User: The target is a Bacteroides type II toxin-antitoxin system RelE/ParE family toxin: MDALKVKWNKSAFRLFVQIVNWYSCNVGQKAAINVTQDFFNAIHHISLHPAIGMFDKKRSTSTKIYRSFLIHPKYRLIYRQTKTTIRIVDIVCNQMNPSL

The starting nanobody, numbered sequentially like the target, is: QVQLQESGGGLVQPGGSLRLSCAASGFTITDYLMYWVRQAPEKGLEWVSTIIVAVNITYYKDSVKGRFTVSRDNAKNTLYLQMNSLKPEDAAQYYCARGEFTDFDFDYRGQGTQVTVSS

Predicted complex (target, then binder):
């Protein structure tokens, strides 16, 4: 089973870069590498099995189905599937614990 | 207009070194994931490395790890690939690419630069 192609909305990608930069500046280079690998692993998993994310009822419409996937410990990757791609549309984080 | 221009390829003996350059224009490389990929004759594109330019974090294909090093000069909007200990299997057309993420679905790539390793 071939993985679907992955595309990012520009705003979601910029948020990903901001997250990685935050770890690099505030925790350390190793932490930034680890969080990057967590995102890459999650996206790869979704690209193989698009239905594994939780249905996002608030974002979804009759024509566009959105899902979220938890990236432990505090990020949710928001995506939708098209016929040929996974589109990363947002990243949501736990505002109650921003330092971690 | 987005453009990528690779240079620095050539002919080397096994064990030799080359440094490739990728000059980017029409966009700022720090805003993107950037890639080095390669293609041997009659083969598909092969991923070589990924860099998150803004934070200078790099990731390598296992077979090139320890021999290849990606670097960047943000002021020149340029990527580099230092290739050491070259092997015949490294011979390929090398491209830098701007892409959104994994699985080789790149928005843009240059014309490439040829690396030839003679036996």
């Amino acid at each position: 089973m071939d993985a679907l192609k992955v595309k990012w909305n520009k705003s979601a990608f910029r948020l990903f870069v901001q997250i990685v930069n935050w770890y690099s500046c505030n925790v350390g280079q190793k932490a930034a590498i680890n969080v990057t690998q967590d995102f890459f692993n999650a996206i790869h998993h979704i690209s193989l099995h698009p239905a594994i994310g939780m249905f996002d009822k608030k974002r979804s419409t009759s024509t566009k189905i959105y899902r979220s996937f938890l990236i432990h410990p505090k990020y949710r990757l928001i995506y939708r599937q098209t016929k040929t791609t996974i589109r990363i549309v947002d990243i949501v984080c736990n505002q109650m614990n921003p330092s971690l | 207009q987005v453009q990528l221009q690779e240079s620095g390829g050539g002919l080397v003996q096994p064990g030799g070194s080359l440094r490739l350059s990728c000059a980017a224009s029409g966009f700022t490389i720090t805003d993107y994931l950037m890639y080095w990929v390669r293609q041997a004759p009659e083969k598909g594109l092969e991923w070589v490395s990924t860099i998150i330019v803004a934070v200078n974090i790099t990731y390598y294909k296992d077979s090139v790890k320890g021999r290849f090093t990606v670097s960047r000069d943000n002021a020149k909007n340029t990527l580099y690939l230092q290739m050491n200990s070259l092997k015949p299997e490294d011979a390929a057309q090398y491209y830098c690419a701007r892409g959104e993420f994994t699985d080789f679905d790149f928005d843009y790539r240059g014309q490439g630069t040829q690396v030839t390793v003679s036996s």

All structures and binding effects here are predicted from modelled interfaces, not measured.

Is it true that the binder change Leu33→Phe would leave binding unaffected?

Model: No, predicted binding rises sharply. In CDR1, Leu33 rests against target Phe13, while Phe33 reaches both Phe13 and Phe40. Binder Ile52 also gains contact with target Phe40. The larger ring probably fills this aromatic patch better, and the variant becomes the parent sequence.

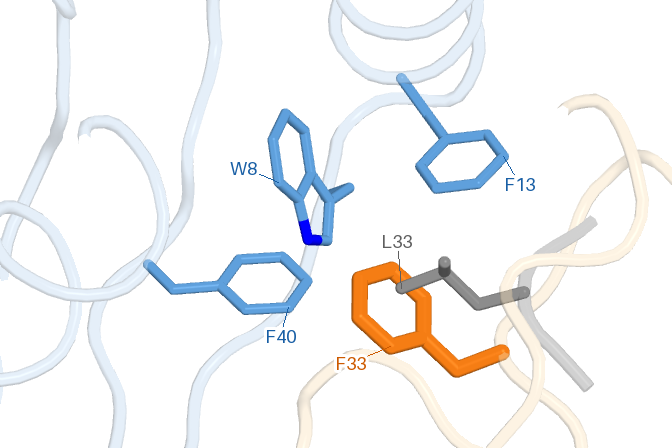
Leu33→Phe, old side chain gray and new orange, with target Trp8, Phe13 and Phe40 in blue. Dashes in these pictures mark polar contacts in a single prediction; a bond that most other predictions lack is treated as absent in the text.

User: Predict the consequence of Asp31→Glu + Val55→Leu + Glu100→Gln for target engagement.

Model: Probably much weaker engagement. In the parent sequence, Asp31 and Glu100 form salt bridges with target Arg14 and Lys7, and Val55 touches target Val17 and Val20. The variant cannot be placed reliably, and no single change can be blamed.

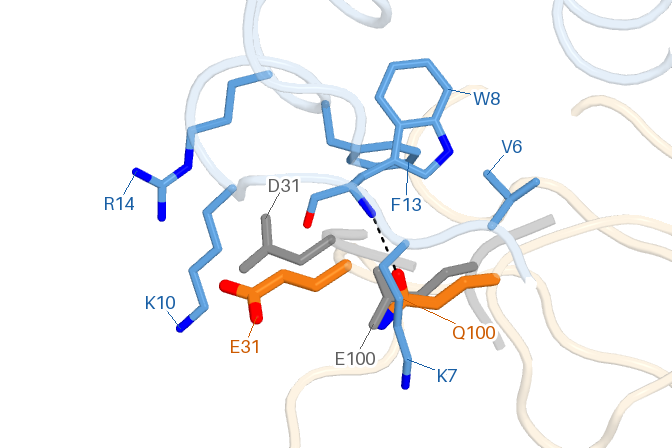
Glu100→Gln and Asp31→Glu with target Lys7, Lys10 and Arg14.

User: Does Val55→Ile damage the interface?

Model: Yes, predicted binding suffers greatly. Val55, in CDR2, sits against Val17 and Val20 on a target helix. Isoleucine yields no dependable binding mode, perhaps because there is little room for an extra carbon.

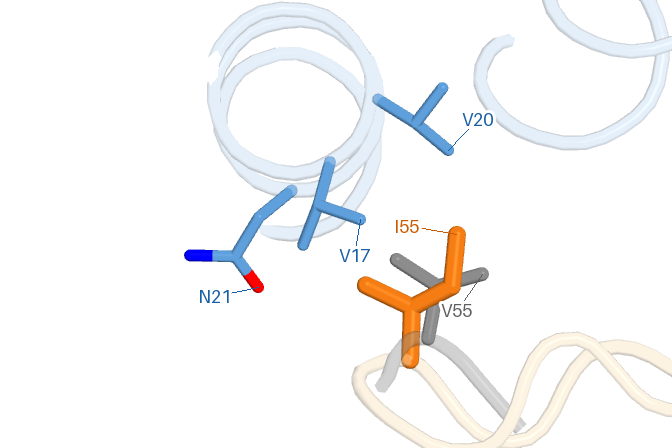
Val55→Ile with target Val17, Val20 and Asn21.

User: Does Tyr32→Thr + Phe101→Tyr + Thr102→Val make this a weaker binder?

Model: Yes, it is predicted to be weaker. Binder position 32 still grazes target Phe13, and position 102 still meets target Phe40. In CDR3, Tyr101 keeps target Val6 and adds Ile43 and a hydrogen bond to the His44 backbone. These contacts do not explain the decline.

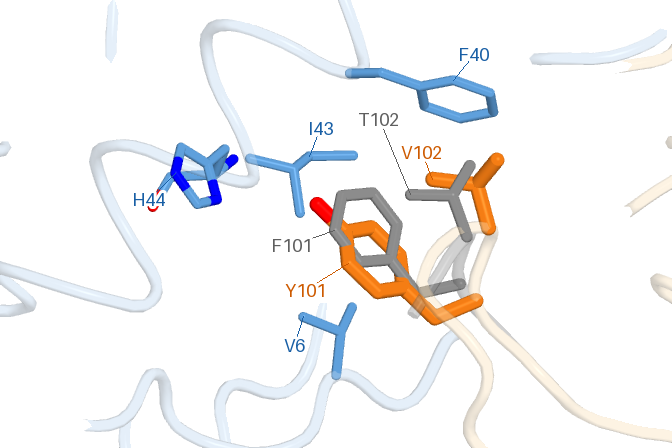
Phe101→Tyr and Thr102→Val with target Val6, Phe40, Ile43 and His44.

User: What is the expected effect of Asp31→Glu + Tyr59→Arg + Asp107→Gln?

Model: It is expected to diminish binding greatly. Binder Asp31 pairs with target Arg14, Tyr59 leans on target Phe40, and Asp107 has no consistent partner. The variant's placement is uncertain. Added positive charge may suit this lysine-rich surface poorly.

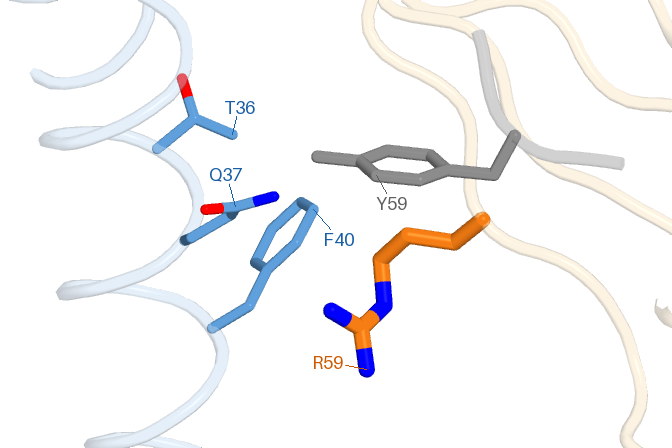
Tyr59→Arg with target Thr36, Gln37 and Phe40.

User: Label Ile57→Gln as gain, loss or neutral.

Model: A large predicted loss. Ile57, in CDR2, covers target Ala32 and Ile33, and with glutamine no convincing complex emerges. In this parent sequence, that hydrophobic contact may help seat the loop.

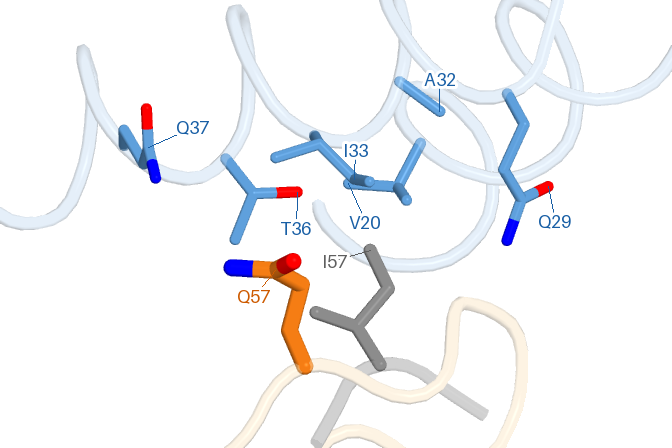
Ile57→Gln with target Ala32, Ile33 and Thr36.

User: Would Asp31→Ser + Val55→Ile + Phe101→Ser leave binding unaffected?

Model: No, predicted binding drops steeply. This step alters the partners of target Arg14, Val17, Val20 and Val6, and the new contacts are uncertain. Val55→Ile is damaging alone, so it may be enough to explain the result.

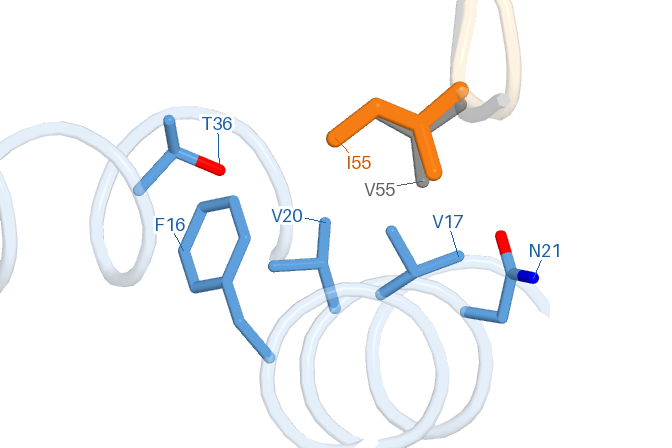
Val55→Ile with target Phe16, Val17 and Val20.

User: Predict the consequence of Tyr59→Phe for target engagement.

Model: Probably no real change. This CDR2 ring keeps target Phe40 and adds Ile33, Thr36 and Gln37. Binder Asp31 gains a salt bridge to target Lys10, and binder Phe33 reaches target Phe16. The hydroxyl seems dispensable, but the extra contacts bring no clear benefit, so the parent sequence keeps Tyr59.

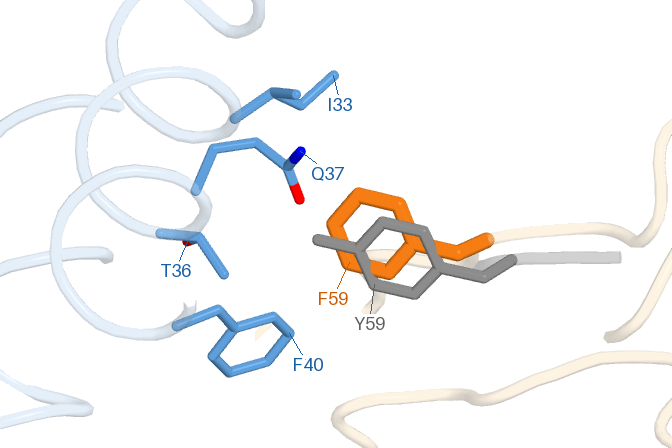
Tyr59→Phe with target Ile33, Thr36, Gln37 and Phe40.

User: Does Glu100→Asp + Phe101→Gly + Phe104→Gly damage the interface?

Model: Yes, modelled binding suffers badly. In CDR3, Glu100 pairs with target Lys7, Phe101 touches target Val6, and Phe104 has no stable contact. The variant finds no reliable position. A shorter acid might miss the lysine, or two glycines might loosen the loop.

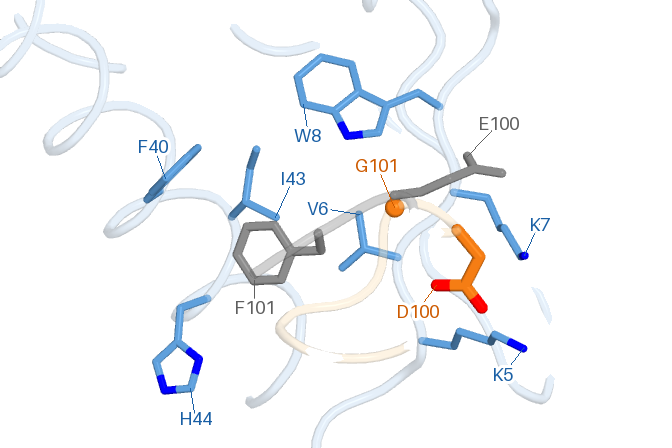
Glu100→Asp and Phe101→Gly, overlaid on the parent's pose, with target Val6 and Lys7.

User: Does Ile52→Trp make this a weaker binder?

Model: Yes, far weaker by prediction. Ile52, in CDR2, nestles against target Phe16 and Phe40. Tryptophan gives no trustworthy arrangement, plausibly because it is too bulky for that space.

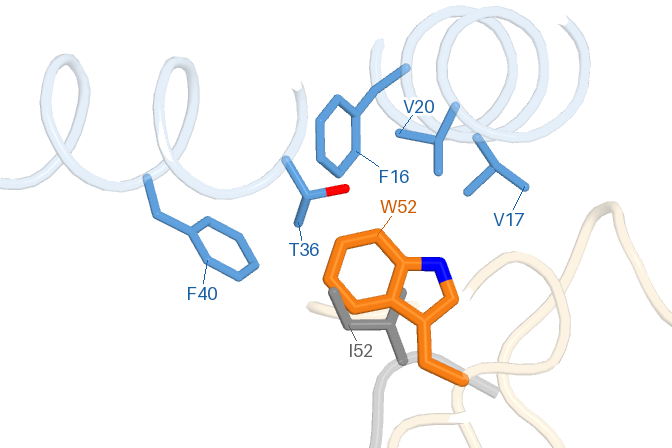
Ile52→Trp with target Phe16, Thr36 and Phe40.

User: What is the expected effect of Glu100→Tyr?

Model: It is expected to diminish binding sharply. Tyrosine still lies against target Lys7 and adds packing and a backbone hydrogen bond with Trp8. However, the Lys7 salt bridge disappears, as does the one between binder Asp105 and target Lys5. Charge pairing appears to matter more here than added surface.

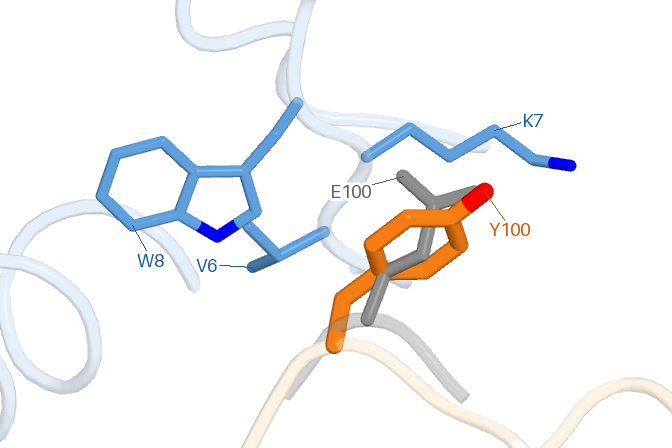
Glu100→Tyr with target Val6, Lys7 and Trp8.

User: Label Asp31→Thr as gain, loss or neutral.

Model: A large predicted loss. Neutral threonine cannot keep the salt bridge from CDR1 to target Arg14, which may be why the complex becomes poorly defined.

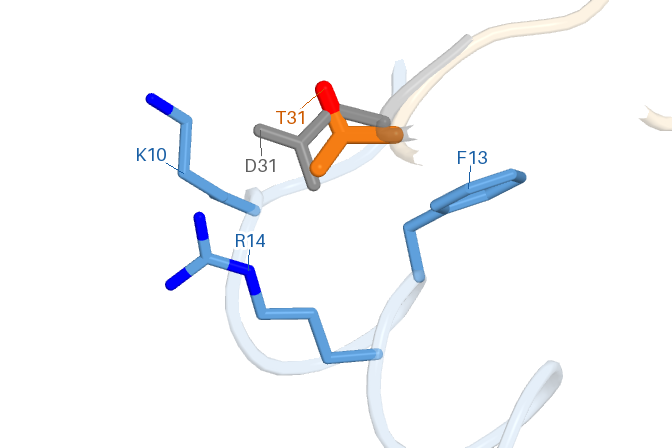
Asp31→Thr, overlaid on the parent's pose, with target Lys10, Phe13 and Arg14.

User: Is it true that Phe33→Met would leave binding unaffected?

Model: No, computed binding drops. Methionine touches the same target residues, Phe13 and Phe40, but a flexible chain probably fits their rings less well than a rigid aromatic does.

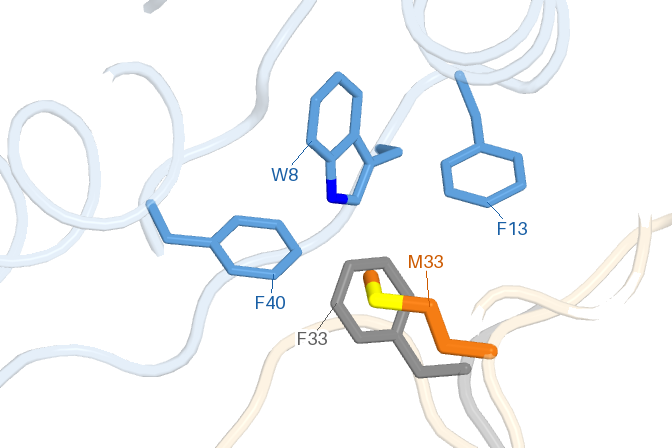
Phe33→Met with target Trp8, Phe13 and Phe40.

User: Predict the consequence of Asp107→Arg for target engagement.

Model: Probably much weaker engagement. Asp107, in CDR3, makes no persistent contact, yet arginine leaves the binding mode unresolved. Direct contacts do not account for this, though repulsion from target Lys5 and Lys7 could.

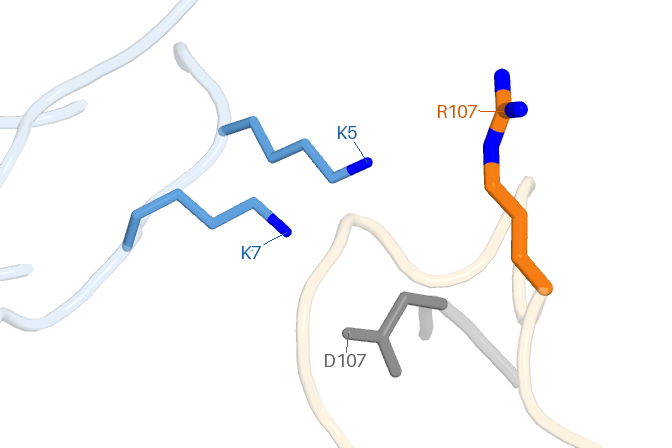
Asp107→Arg, overlaid on the parent's pose, with target Lys5 and Lys7.

User: Does Tyr32→Phe + Glu100→Val + Asp107→Gln damage the interface?

Model: Yes, predicted binding suffers heavily. Binder Tyr32 only brushes target Phe13, but the other changes remove two acids, including the partner of target Lys7. Lost charge is a plausible cause, although the variant's geometry is uncertain and the changes are not separated.

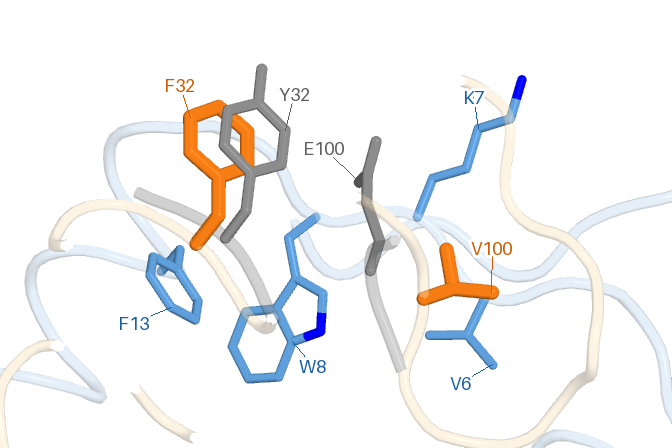
Glu100→Val and Tyr32→Phe with target Lys7, Trp8 and Phe13.

User: Does Tyr59→Leu make this a weaker binder?

Model: Yes, it is modelled as weaker. Leucine keeps contact with target Phe40, and binder Asn56 gains a backbone hydrogen bond to target Gln29, but binder Asp105 loses its salt bridge to target Lys5. Since phenylalanine is tolerated, position 59 seems to prefer a ring.

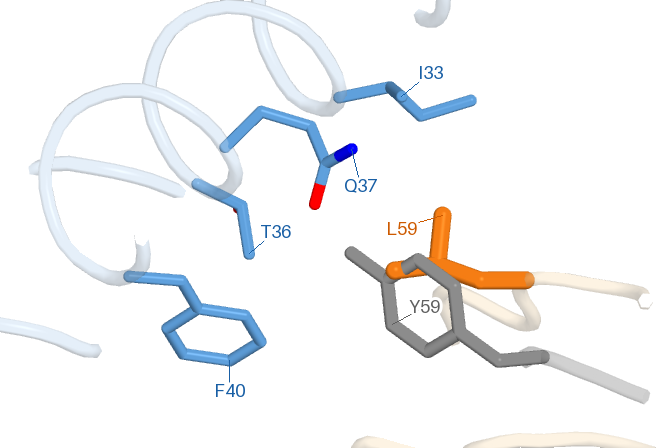
Tyr59→Leu with target Ile33, Gln37 and Phe40.

User: What is the expected effect of Ala54→Trp?

Model: It is expected to diminish binding severely. Ala54, in CDR2, sits against target Val17. With tryptophan no credible fit appears, suggesting that it crowds the helix.

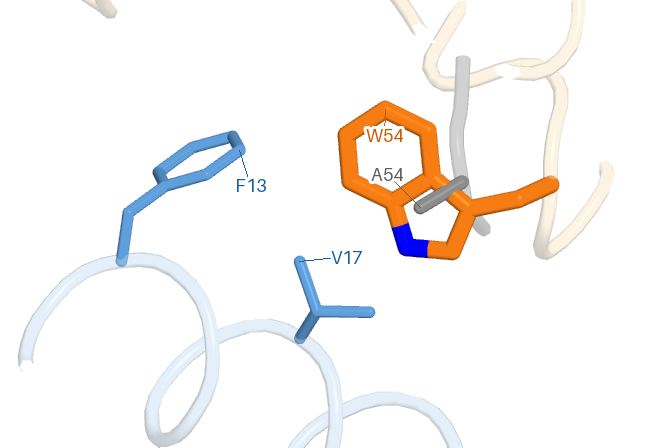
Ala54→Trp with target Phe13 and Val17.

User: Label Ile57→Gln + Phe101→Gly + Thr102→Pro as gain, loss or neutral.

Model: A predicted gain, and this becomes the parent sequence. Where Ile57 only touched target Ala32 and Ile33, Gln57 hydrogen-bonds to the Ala32 backbone and to Thr36 while resting on Ile33 and Thr36. Gly101 largely gives up target Val6, and Pro102 extends from target Phe40 to Ile43. Binder Asp103 gains a hydrogen bond to target His44, and binder Asp107 a salt bridge to target Lys7.

Ile57→Gln is harmful alone, so its effect depends on context. Glycine and proline may reshape CDR3 favorably, but no single change can take the credit.

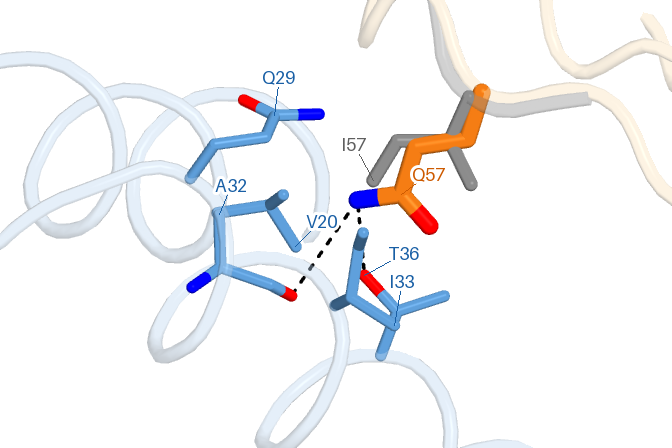
Ile57→Gln with target Ala32, Ile33 and Thr36.

User: Would Asp31→Ala leave binding unaffected?

Model: No, predicted binding falls sharply. In the new parent sequence, Asp31 only skims target Lys10 and Phe13, yet alanine leaves no well-defined complex. Such light contacts do not explain the loss, though longer-range attraction to the basic surface might.

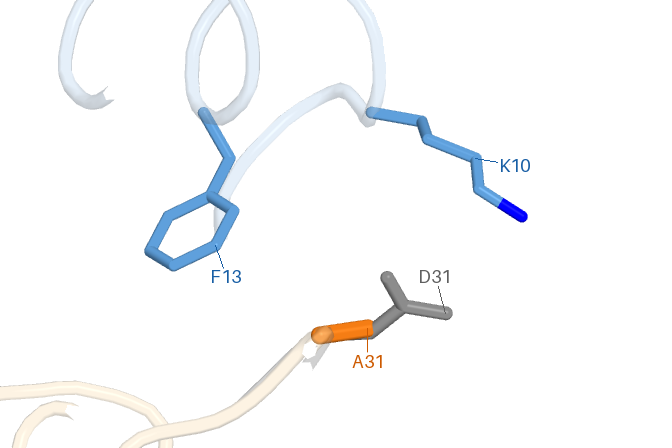
Asp31→Ala, overlaid on the parent's pose, with target Lys10 and Phe13.

User: Which design comes out best, and what does this target want?

Model: The best carries Leu33→Phe + Ile57→Gln + Phe101→Gly + Thr102→Pro. Its predicted binding is far better than the starting design's, with moderate confidence in the interface: QVQLQESGGGLVQPGGSLRLSCAASGFTITDYFMYWVRQAPEKGLEWVSTIIVAVNQTYYKDSVKGRFTVSRDNAKNTLYLQMNSLKPEDAAQYYCARGEGPDFDFDYRGQGTQVTVSS

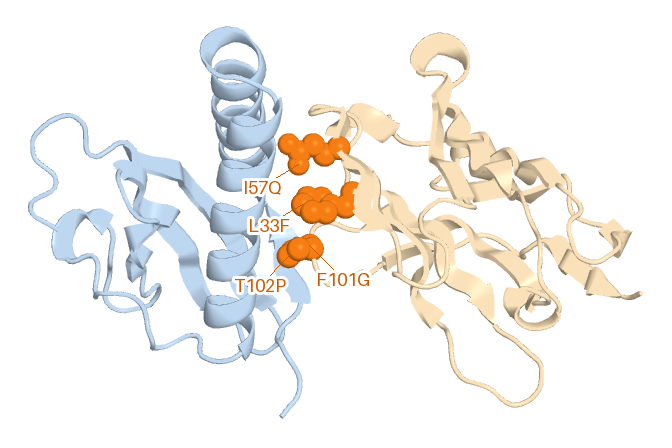
The final complex, target pale blue and binder pale orange, with changed side chains as orange spheres.

The predictions favor an aromatic center, with binder Phe33 against target Phe13 and Phe40, and tyrosine or phenylalanine at position 59 also meeting Phe40. Beside it they favor compact hydrophobic side chains: Ile52 on target Phe40, Ala54 on target Val17, and Val55 on target Val17 and Val20.

They also favor acids on the binder. Glu100 and Asp107 pair with target Lys7, Asp105 pairs with target Lys5, and Asp31 is worth keeping despite its light contact. Backbone hydrogen bonds from binder Glu100 and Phe106 reach target strand residues Trp8 and Lys5. The binder's Gln57, Gly101 and Pro102 are supported only as a set.

The changes the predictions disfavor are extra bulk at binder positions 52, 54 or 55, loss of the ring at 33 or 59, and removal or reversal of the negative charge at 31, 100 or 107.